User: The target is a phage tail protein, or possibly one domain of it: MGFRLPNGATLQIASAYGAAIPVTALSNANPAVATAAAHGLADGDIIAVTSGWTRLNDRATRVSKSLSGTFALENINTTNLQPYPAGSGTGSVRKVTSFVEVPQITEVNTSGGDQQFLTFGFLADDDDRQMPTTKNPISMSFTVADDPDLPYVAVVEAADDDKQARVLRLNLPGGSSIVYNAYVSITTTPTLGRNNLMTRVMTLSLAGRPTRYSALVA

The starting design is a 64-residue minibinder: SKERKIVEAFKEFMKNEKYSIDKKEYALLLMGHFAMVVKDPEIQKELQKLINELHEEIKELEKQ

Modelled complex:
């Protein structure tokens, strides 16, 4: 069940995944259609995609138009055969079976230029030739509360430990969302403060391109 | 203010229609994360307008 703040965006991180579901065919279509026998996925499910197509591999997508043996990758257009050579897109998907909220501290600390630097470094004077790649992905850093009773702490620490990407869902005002797959790290040493508000820095490095979804499954 | 500078940088980004879909998708993600931290309600309104506009631009480019 998602949570939305009255005046802002919220962030969730995948805490559990289902078993890998083989995708035996993946069409050149808009949206792309996956063949997966007895997949059990429903419209609106969020999946992590493994694909022979580099542009799709490691993306998180939403399921639409689910039928017993097929489903669509909502908003994924694979009609261009140059990046999506016919027959090469097969692989597997894993459903995100649960998410936990990641609360975000809104105040910029003494290294708070990290958020502003990330924005200015990306937006200022960059051209398309210098876009981030899987070798040099853009990363984003946040200061988060270090409260060990919050469910996200264990999830983020496990992601840092196992070095496996996690699907994130950013819920926007108005009901839309952005889903993406990212490697997660978190500082091991919290900053101590008076009256015990300790914080840590969480860093996300994109594993694949993000995808935006409206509130309603198409 | 810092929030004003950031939203103005996003507005400047929006002026260049030649950026790739990949770069626009990443910019949309950055706008979404900035929305989590914006305190000024006027800047939040401006940001939501930019998010909607960029989303629609990406959708239109994907039809081509």
């Amino acid at each position: 069940m998602g949570f939305r703040l009255p005046n802002g965006a919220t962030l969730q991180i995948a805490s559990a995944y289902g078993a890998a579901i083989p995708v035996t065919a993946l069409s050149n279509a808009n949206p792309a259609v996956a063949t997966a026998a007895a997949h059990g996925l429903a419209d609106g499910d969020i999946i992590a995609v493994t694909s022979g197509w580099t542009r799709l591999n490691d993306r998180a997508t939403r399921v639409s138009k689910s039928l017993s043996g097929t489903f669509a990758l909502e908003n994924i257009n694979t009609t261009n055969l140059q990046p999506y050579p016919a027959g090469s897109g097969t692989g597997s998907v894993r459903k995100v079976t649960s998410f936990v909220e990641v609360p975000q501290i809104t105040e910029v600390n003494t290294s708070g230029g990290d958020q502003q630097f990330l924005t200015f470094g990306f937006l200022a004077d960059d051209d398309d030739r210098q876009m981030p790649t899987t070798k040099n992905p853009i990363s984003m850093s946040f200061t988060v509360a270090d409260d060990p009773d919050l469910p996200y702490v264990a999830v983020v620490e496990a992601a840092d430990d196992d070095k496996q990407a996690r699907v994130l869902r950013l819920n926007l005002p108005g009901g839309s969302s952005i889903v993406y797959n990212a490697y997660v790290s978190i500082t091991t040493t919290p900053t101590l403060g008076r009256n015990n508000l300790m914080t840590r820095v969480m860093t996300l490095s994109l594993a694949g391109r993000p995808t935006r979804y409206s509130a309603l499954v198409a | 203010s810092k929030e004003r500078k950031i939203v103005e940088a996003f507005k400047e980004f929006m002026k260049n229609e030649k950026y790739s879909i990949d770069k626009k998708e990443y910019a949309l993600l950055l706008m979404g994360h900035f929305a989590m931290v914006v305190k000024d309600p006027e800047i939040q309104k401006e940001l939501q307008k930019l998010i909607n506009e960029l989303h629609e631009e990406i959708k239109e480019l994907e039809k081509q």

Where does it sit on the target?

Reply: The binder has three helices, and the second lies against largely hydrophobic target strands, bordered by loops and helical turns. All the structures and outcomes here are computed predictions, and none is an experimental measurement.

User: The first step puts proline in place of His33 in helix 2. The histidine rests against target Leu11, Met140, Phe142 and Leu170 and hydrogen-bonds to Tyr180. Is the binder stronger, weaker or unchanged?

Reply: Weaker, by prediction. Proline touches target Val108, Met140 and Phe142, the hydrogen bond disappears, and the binder shifts. Proline also lacks a backbone NH, so it may disturb the helix.

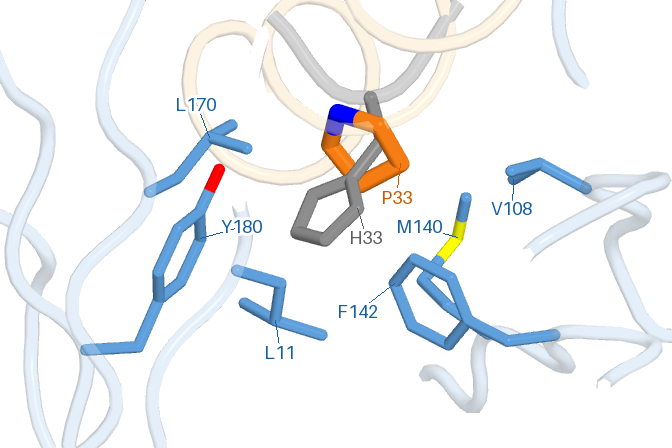
Proline (orange) in place of His33 (gray), with target Leu11, Met140, Phe142 and Tyr180 in blue. Here and below, any dashes link polar atoms that lie close in one sampled model; some don't hold up in repeat predictions, and the text doesn't count them.

User: Does alanine in place of His33, in that same pocket, bring stronger binding than the start?

Reply: No, predicted binding weakens. Alanine meets target Val108, Met140 and Phe142 in a shifted pose, without reaching Leu11, Leu170 or Tyr180. Since alanine suits helices, the missing histidine ring is the likelier cause.

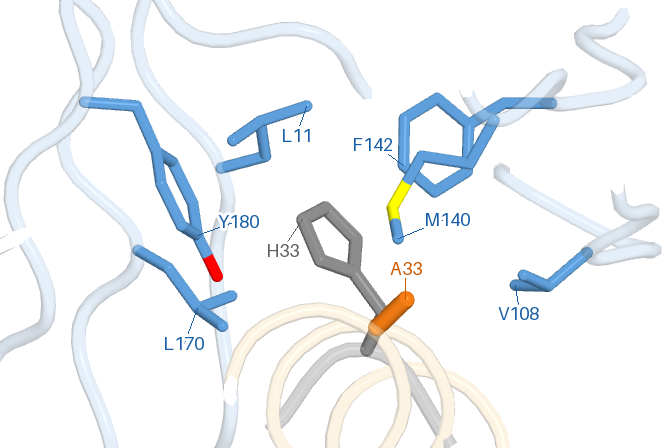
Alanine in place of His33, with target Val108, Met140, Phe142 and Tyr180.

User: Is binding impaired by phenylalanine in place of His33, swapping one ring for another?

Reply: Yes, it is predicted to be. Phenylalanine keeps the histidine's neighbours and adds target Leu204, but cannot hydrogen-bond to Tyr180, and the pose moves. All three replacements lose that bond, which suggests that filling the pocket is not enough. His33 stays.

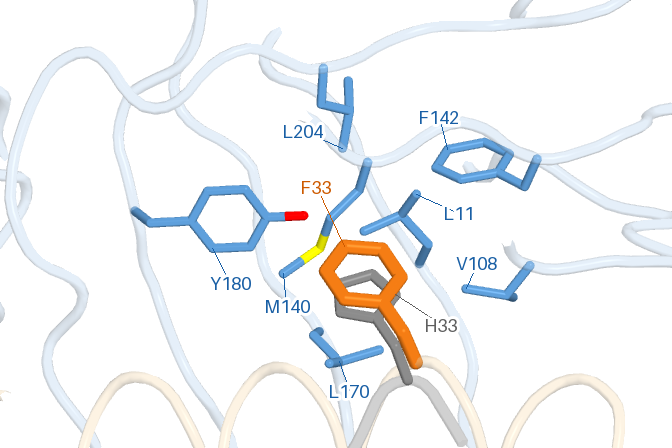
Phenylalanine in place of His33, with target Met140, Phe142, Tyr180 and Leu204.

User: In helix 1, Ile6 leans on target Phe120. Would you keep or drop threonine in place of Ile6?

Reply: Either way; modelled binding hardly shifts. Threonine only grazes target Gln115, while binder Lys23 gains a hydrogen bond to the backbone of target Phe122. The original contact seems dispensable in this design, though Ile6 is retained.

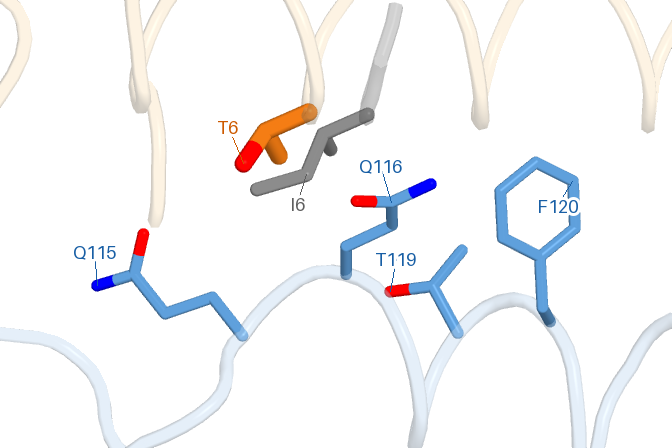
Threonine in place of Ile6, with target Gln115 and Phe120.

User: Phe34, in helix 2, has no stable partner on the target. How would you sort glutamine in place of Phe34: stronger, weaker or no change?

Reply: No real change is predicted. The binder repositions and glutamine brushes target Val108. The position apparently contributes little at this stage, and the mutation is left behind.

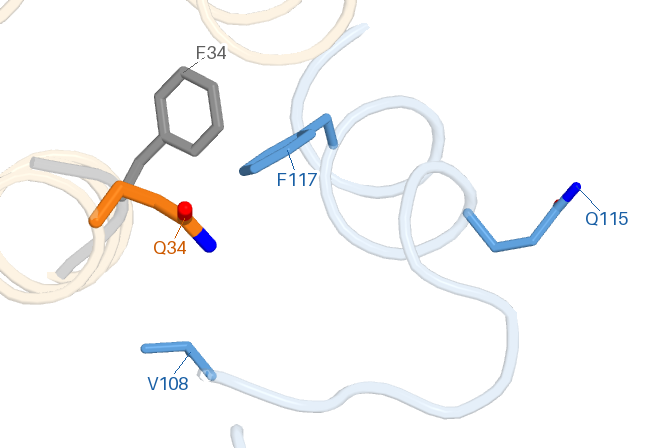
Glutamine in place of Phe34, with target Val108, Gln115 and Phe117.

User: Tyr19, in a binder loop, lightly touches target Leu123, Asp126 and Asp128. Does phenylalanine in place of Tyr19 strengthen binding?

Reply: No; computed binding roughly matches the start, which remains the best design so far. The pose shifts and phenylalanine finds no lasting contact, so the hydroxyl probably adds little here.

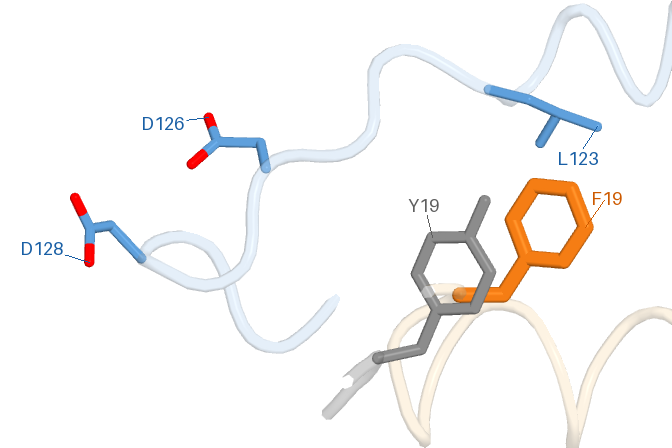
Phenylalanine in place of Tyr19, with target Leu123, Asp126 and Asp128.

User: His55, in helix 3, lies against target Arg212 and hydrogen-bonds to it. Is binding impaired by tyrosine in place of His55?

Reply: No, it is preserved in the prediction. Tyrosine still lies against target Arg212, and hydrogen-bonds to its backbone and to Asn75. This looks like an even trade between polar rings, and it is not carried forward.

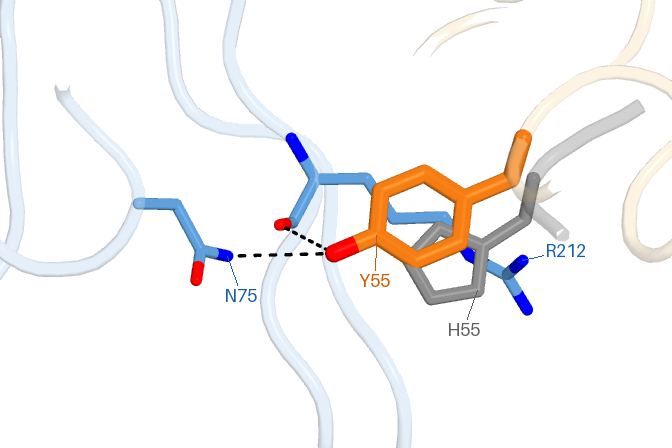
Tyrosine in place of His55, with target Asn75 and Arg212.

User: Gly32, in helix 2, just skims target Ala9, Leu170 and Leu172. Would you keep methionine in place of Gly32?

Reply: Drop it; predicted binding suffers. Methionine reaches target Leu172 and Ile178, but the binder moves, separating its Leu28 from target Ile178 and its Gln48 from target Pro173. There may be too little room for a long side chain where the helix approaches so closely.

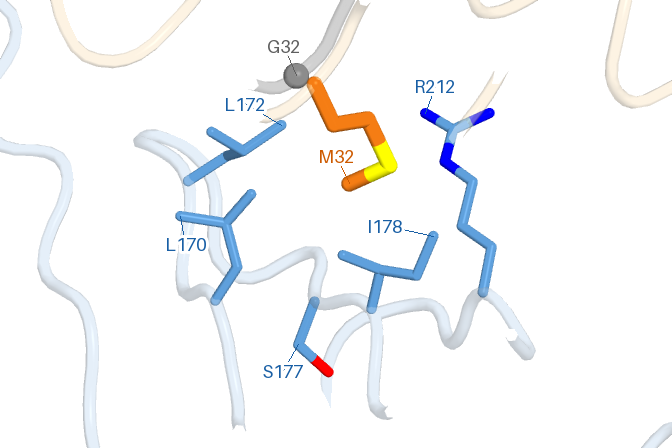
Methionine in place of Gly32, with target Leu170, Leu172 and Ile178.

User: Lys5, in helix 1, makes no consistent contact. With histidine in place of Lys5, is binding stronger, weaker or the same?

Reply: It is expected to be about the same. Histidine does not engage the target either, which probably explains the indifference. Lys5 stays.

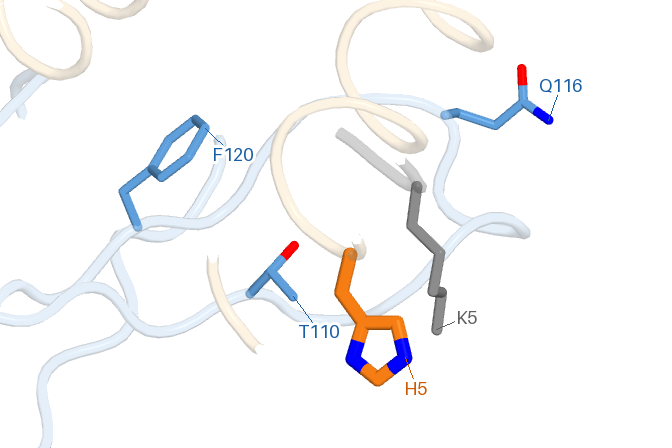
Histidine in place of Lys5, with target Thr110, Gln116 and Phe120.

User: Lys23, early in helix 2, rests on target Phe122. Does phenylalanine in place of Lys23 bind more strongly than the best design so far?

Reply: No; the predictions are about level. The ring touches target Phe122 and Pro132, but the pose changes and binder Leu28 leaves target Ile178. Gains and losses may cancel, and the starting design still stands.

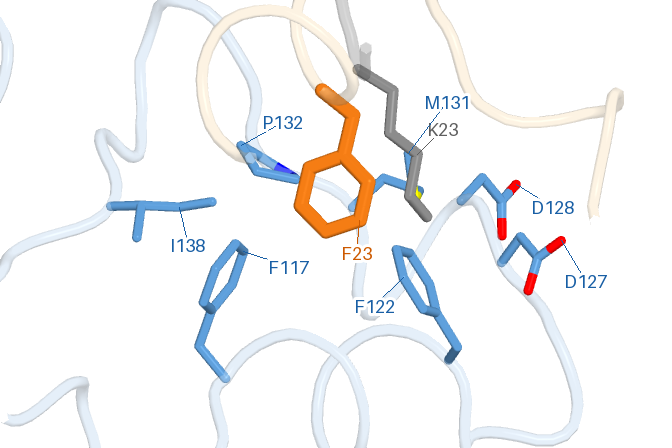
Phenylalanine in place of Lys23, with target Phe122, Met131 and Pro132.

User: Next door, binder Asp22 sits against target Arg209 and forms a salt bridge with it. Is binding impaired by glutamate in place of Asp22?

Reply: Not at all; predicted binding is enhanced, and this becomes the best design so far. Glutamate keeps both the packing and the salt bridge. Elsewhere, binder Tyr26 gains a hydrogen bond to the backbone of target Ser139, and binder Lys2 meets target Asp114. The extra methylene may preserve the charge pair while letting the helix settle more comfortably.

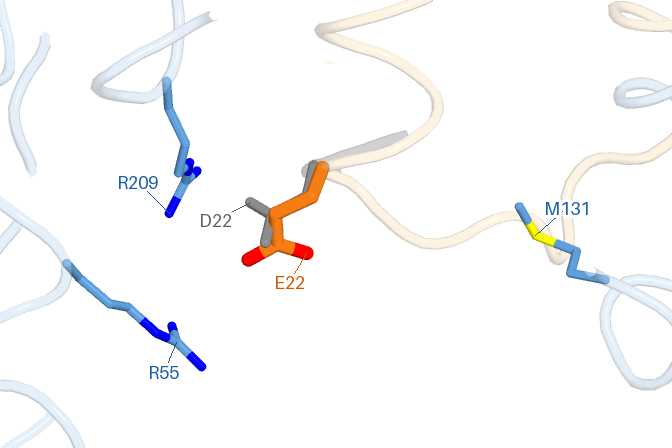
Glutamate in place of Asp22, with target Met131 and Arg209.

User: With Glu22 carried forward, Lys59 in helix 3 has no regular target partner. Would you keep or drop glutamate in place of Lys59?

Reply: Drop it; modelled binding suffers. Glutamate has no regular partner either, and distant binder Lys2 loses its packing against target Asp114. The local contacts do not explain this result.

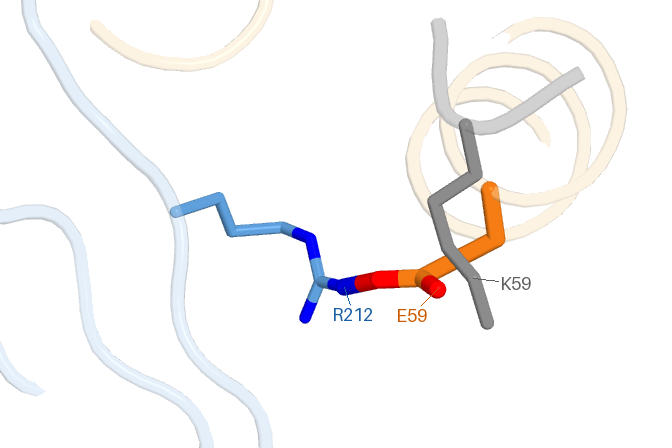
Glutamate in place of Lys59, with target Arg212.

User: Ala35, in helix 2, makes glancing contact with target Ala9. Does tryptophan in place of Ala35 count as stronger, weaker or no change?

Reply: Weaker, as computed, so Ala35 stays. Tryptophan lies against target Asn7, Ala9 and Pro173, with a backbone hydrogen bond to Asn7, while binder Gln48 loses target Pro173. The bulky ring may displace existing packing, so added contacts need not mean a better fit.

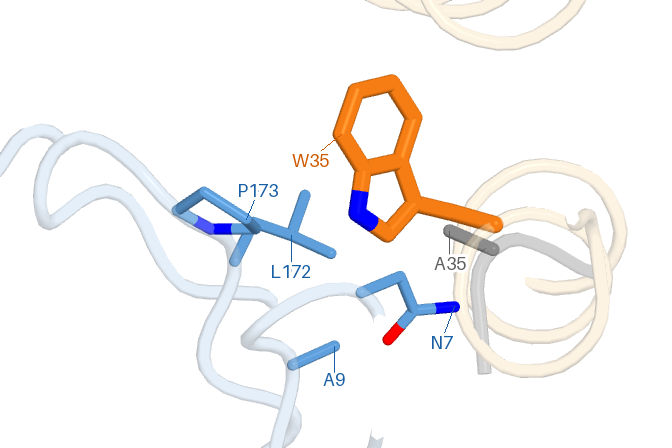
Tryptophan in place of Ala35, with target Asn7, Ala9 and Pro173.

User: Back to binder His55, the neighbour and hydrogen-bond partner of target Arg212. Does aspartate in place of His55 bring stronger binding?

Reply: Yes, much stronger binding is predicted, and Asp55 joins Glu22 in the best design so far. Aspartate forms a salt bridge with target Arg212 and a hydrogen bond with Ser176. Tyrosine here made little difference, which suggests that a compact negative charge suits this spot better than a polar ring.

Distant contacts change too and may contribute: binder Phe13 moves from target Phe120 to Leu123, and binder Tyr19 hydrogen-bonds to that leucine's backbone. Binder Tyr26 loses its bond to target Ser139, so that bond appears inessential.

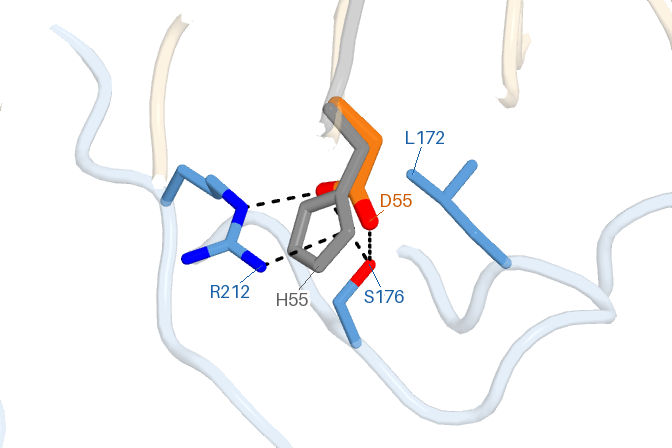
Aspartate in place of His55, the old binder overlaid on the new pose, with target Leu172, Ser176 and Arg212.

User: Leu29, midway along helix 2, nestles among target Met140, Ile178, Tyr180, Leu206 and Pro210. Is binding impaired by glutamate in place of Leu29?

Reply: Yes, and the predicted loss is large. Glutamate still touches target Ile178, Tyr180 and Pro210, but gives up Met140 and Leu206. The likely cost is burying a charge in a hydrophobic pocket, away from water and with no opposite charge to compensate.

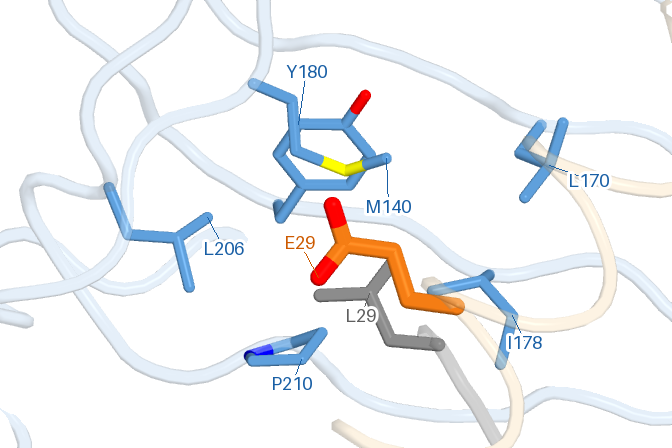
Glutamate in place of Leu29, with target Met140, Ile178, Tyr180, Leu206 and Pro210.

User: Which design comes out best overall?

Reply: The one with glutamate in place of Asp22 and aspartate in place of His55. It is predicted to bind far better than the start, with a confidently modelled interface. Its sequence is: SKERKIVEAFKEFMKNEKYSIEKKEYALLLMGHFAMVVKDPEIQKELQKLINELDEEIKELEKQ

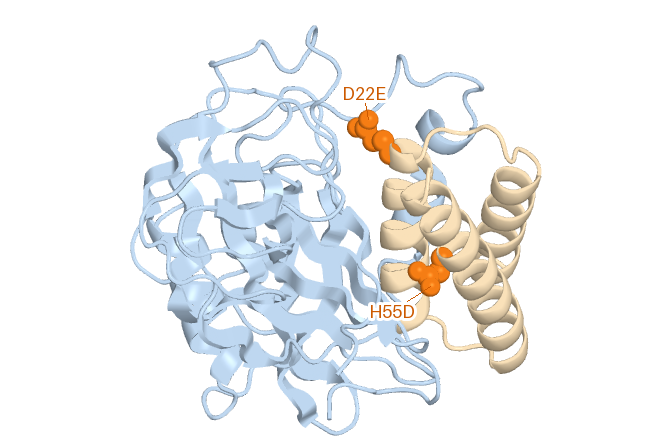
The whole final complex, with the target pale blue, the binder pale orange, and binder Glu22 and Asp55 as orange spheres.

User: What does this target want from a binder?

Reply: The predictions favor a hydrophobic face on helix 2, with binder Tyr26, Leu28, Leu29 and Leu30 covering the target surface around Phe122, Met140, Ile178 and Leu206. Of these, only Leu29 is probed by a mutation, and leucine is much preferred to an acid. Position 33 favors histidine, probably because it both fills its pocket and hydrogen-bonds to target Tyr180.

Around that core, they favor acids facing the target's arginines: binder Glu22, alongside Glu25, at Arg209, and binder Asp55, alongside Glu62, at Arg212.

On the binder, they disfavor a buried charge at 29, bulky side chains at 32 and 35, losing the polar ring at 33 and, for unclear reasons, glutamate at 59. The mutations tried at 5, 6, 19, 23 and 34 make little predicted difference to the starting design, although all but position 5 contact the target in the final one.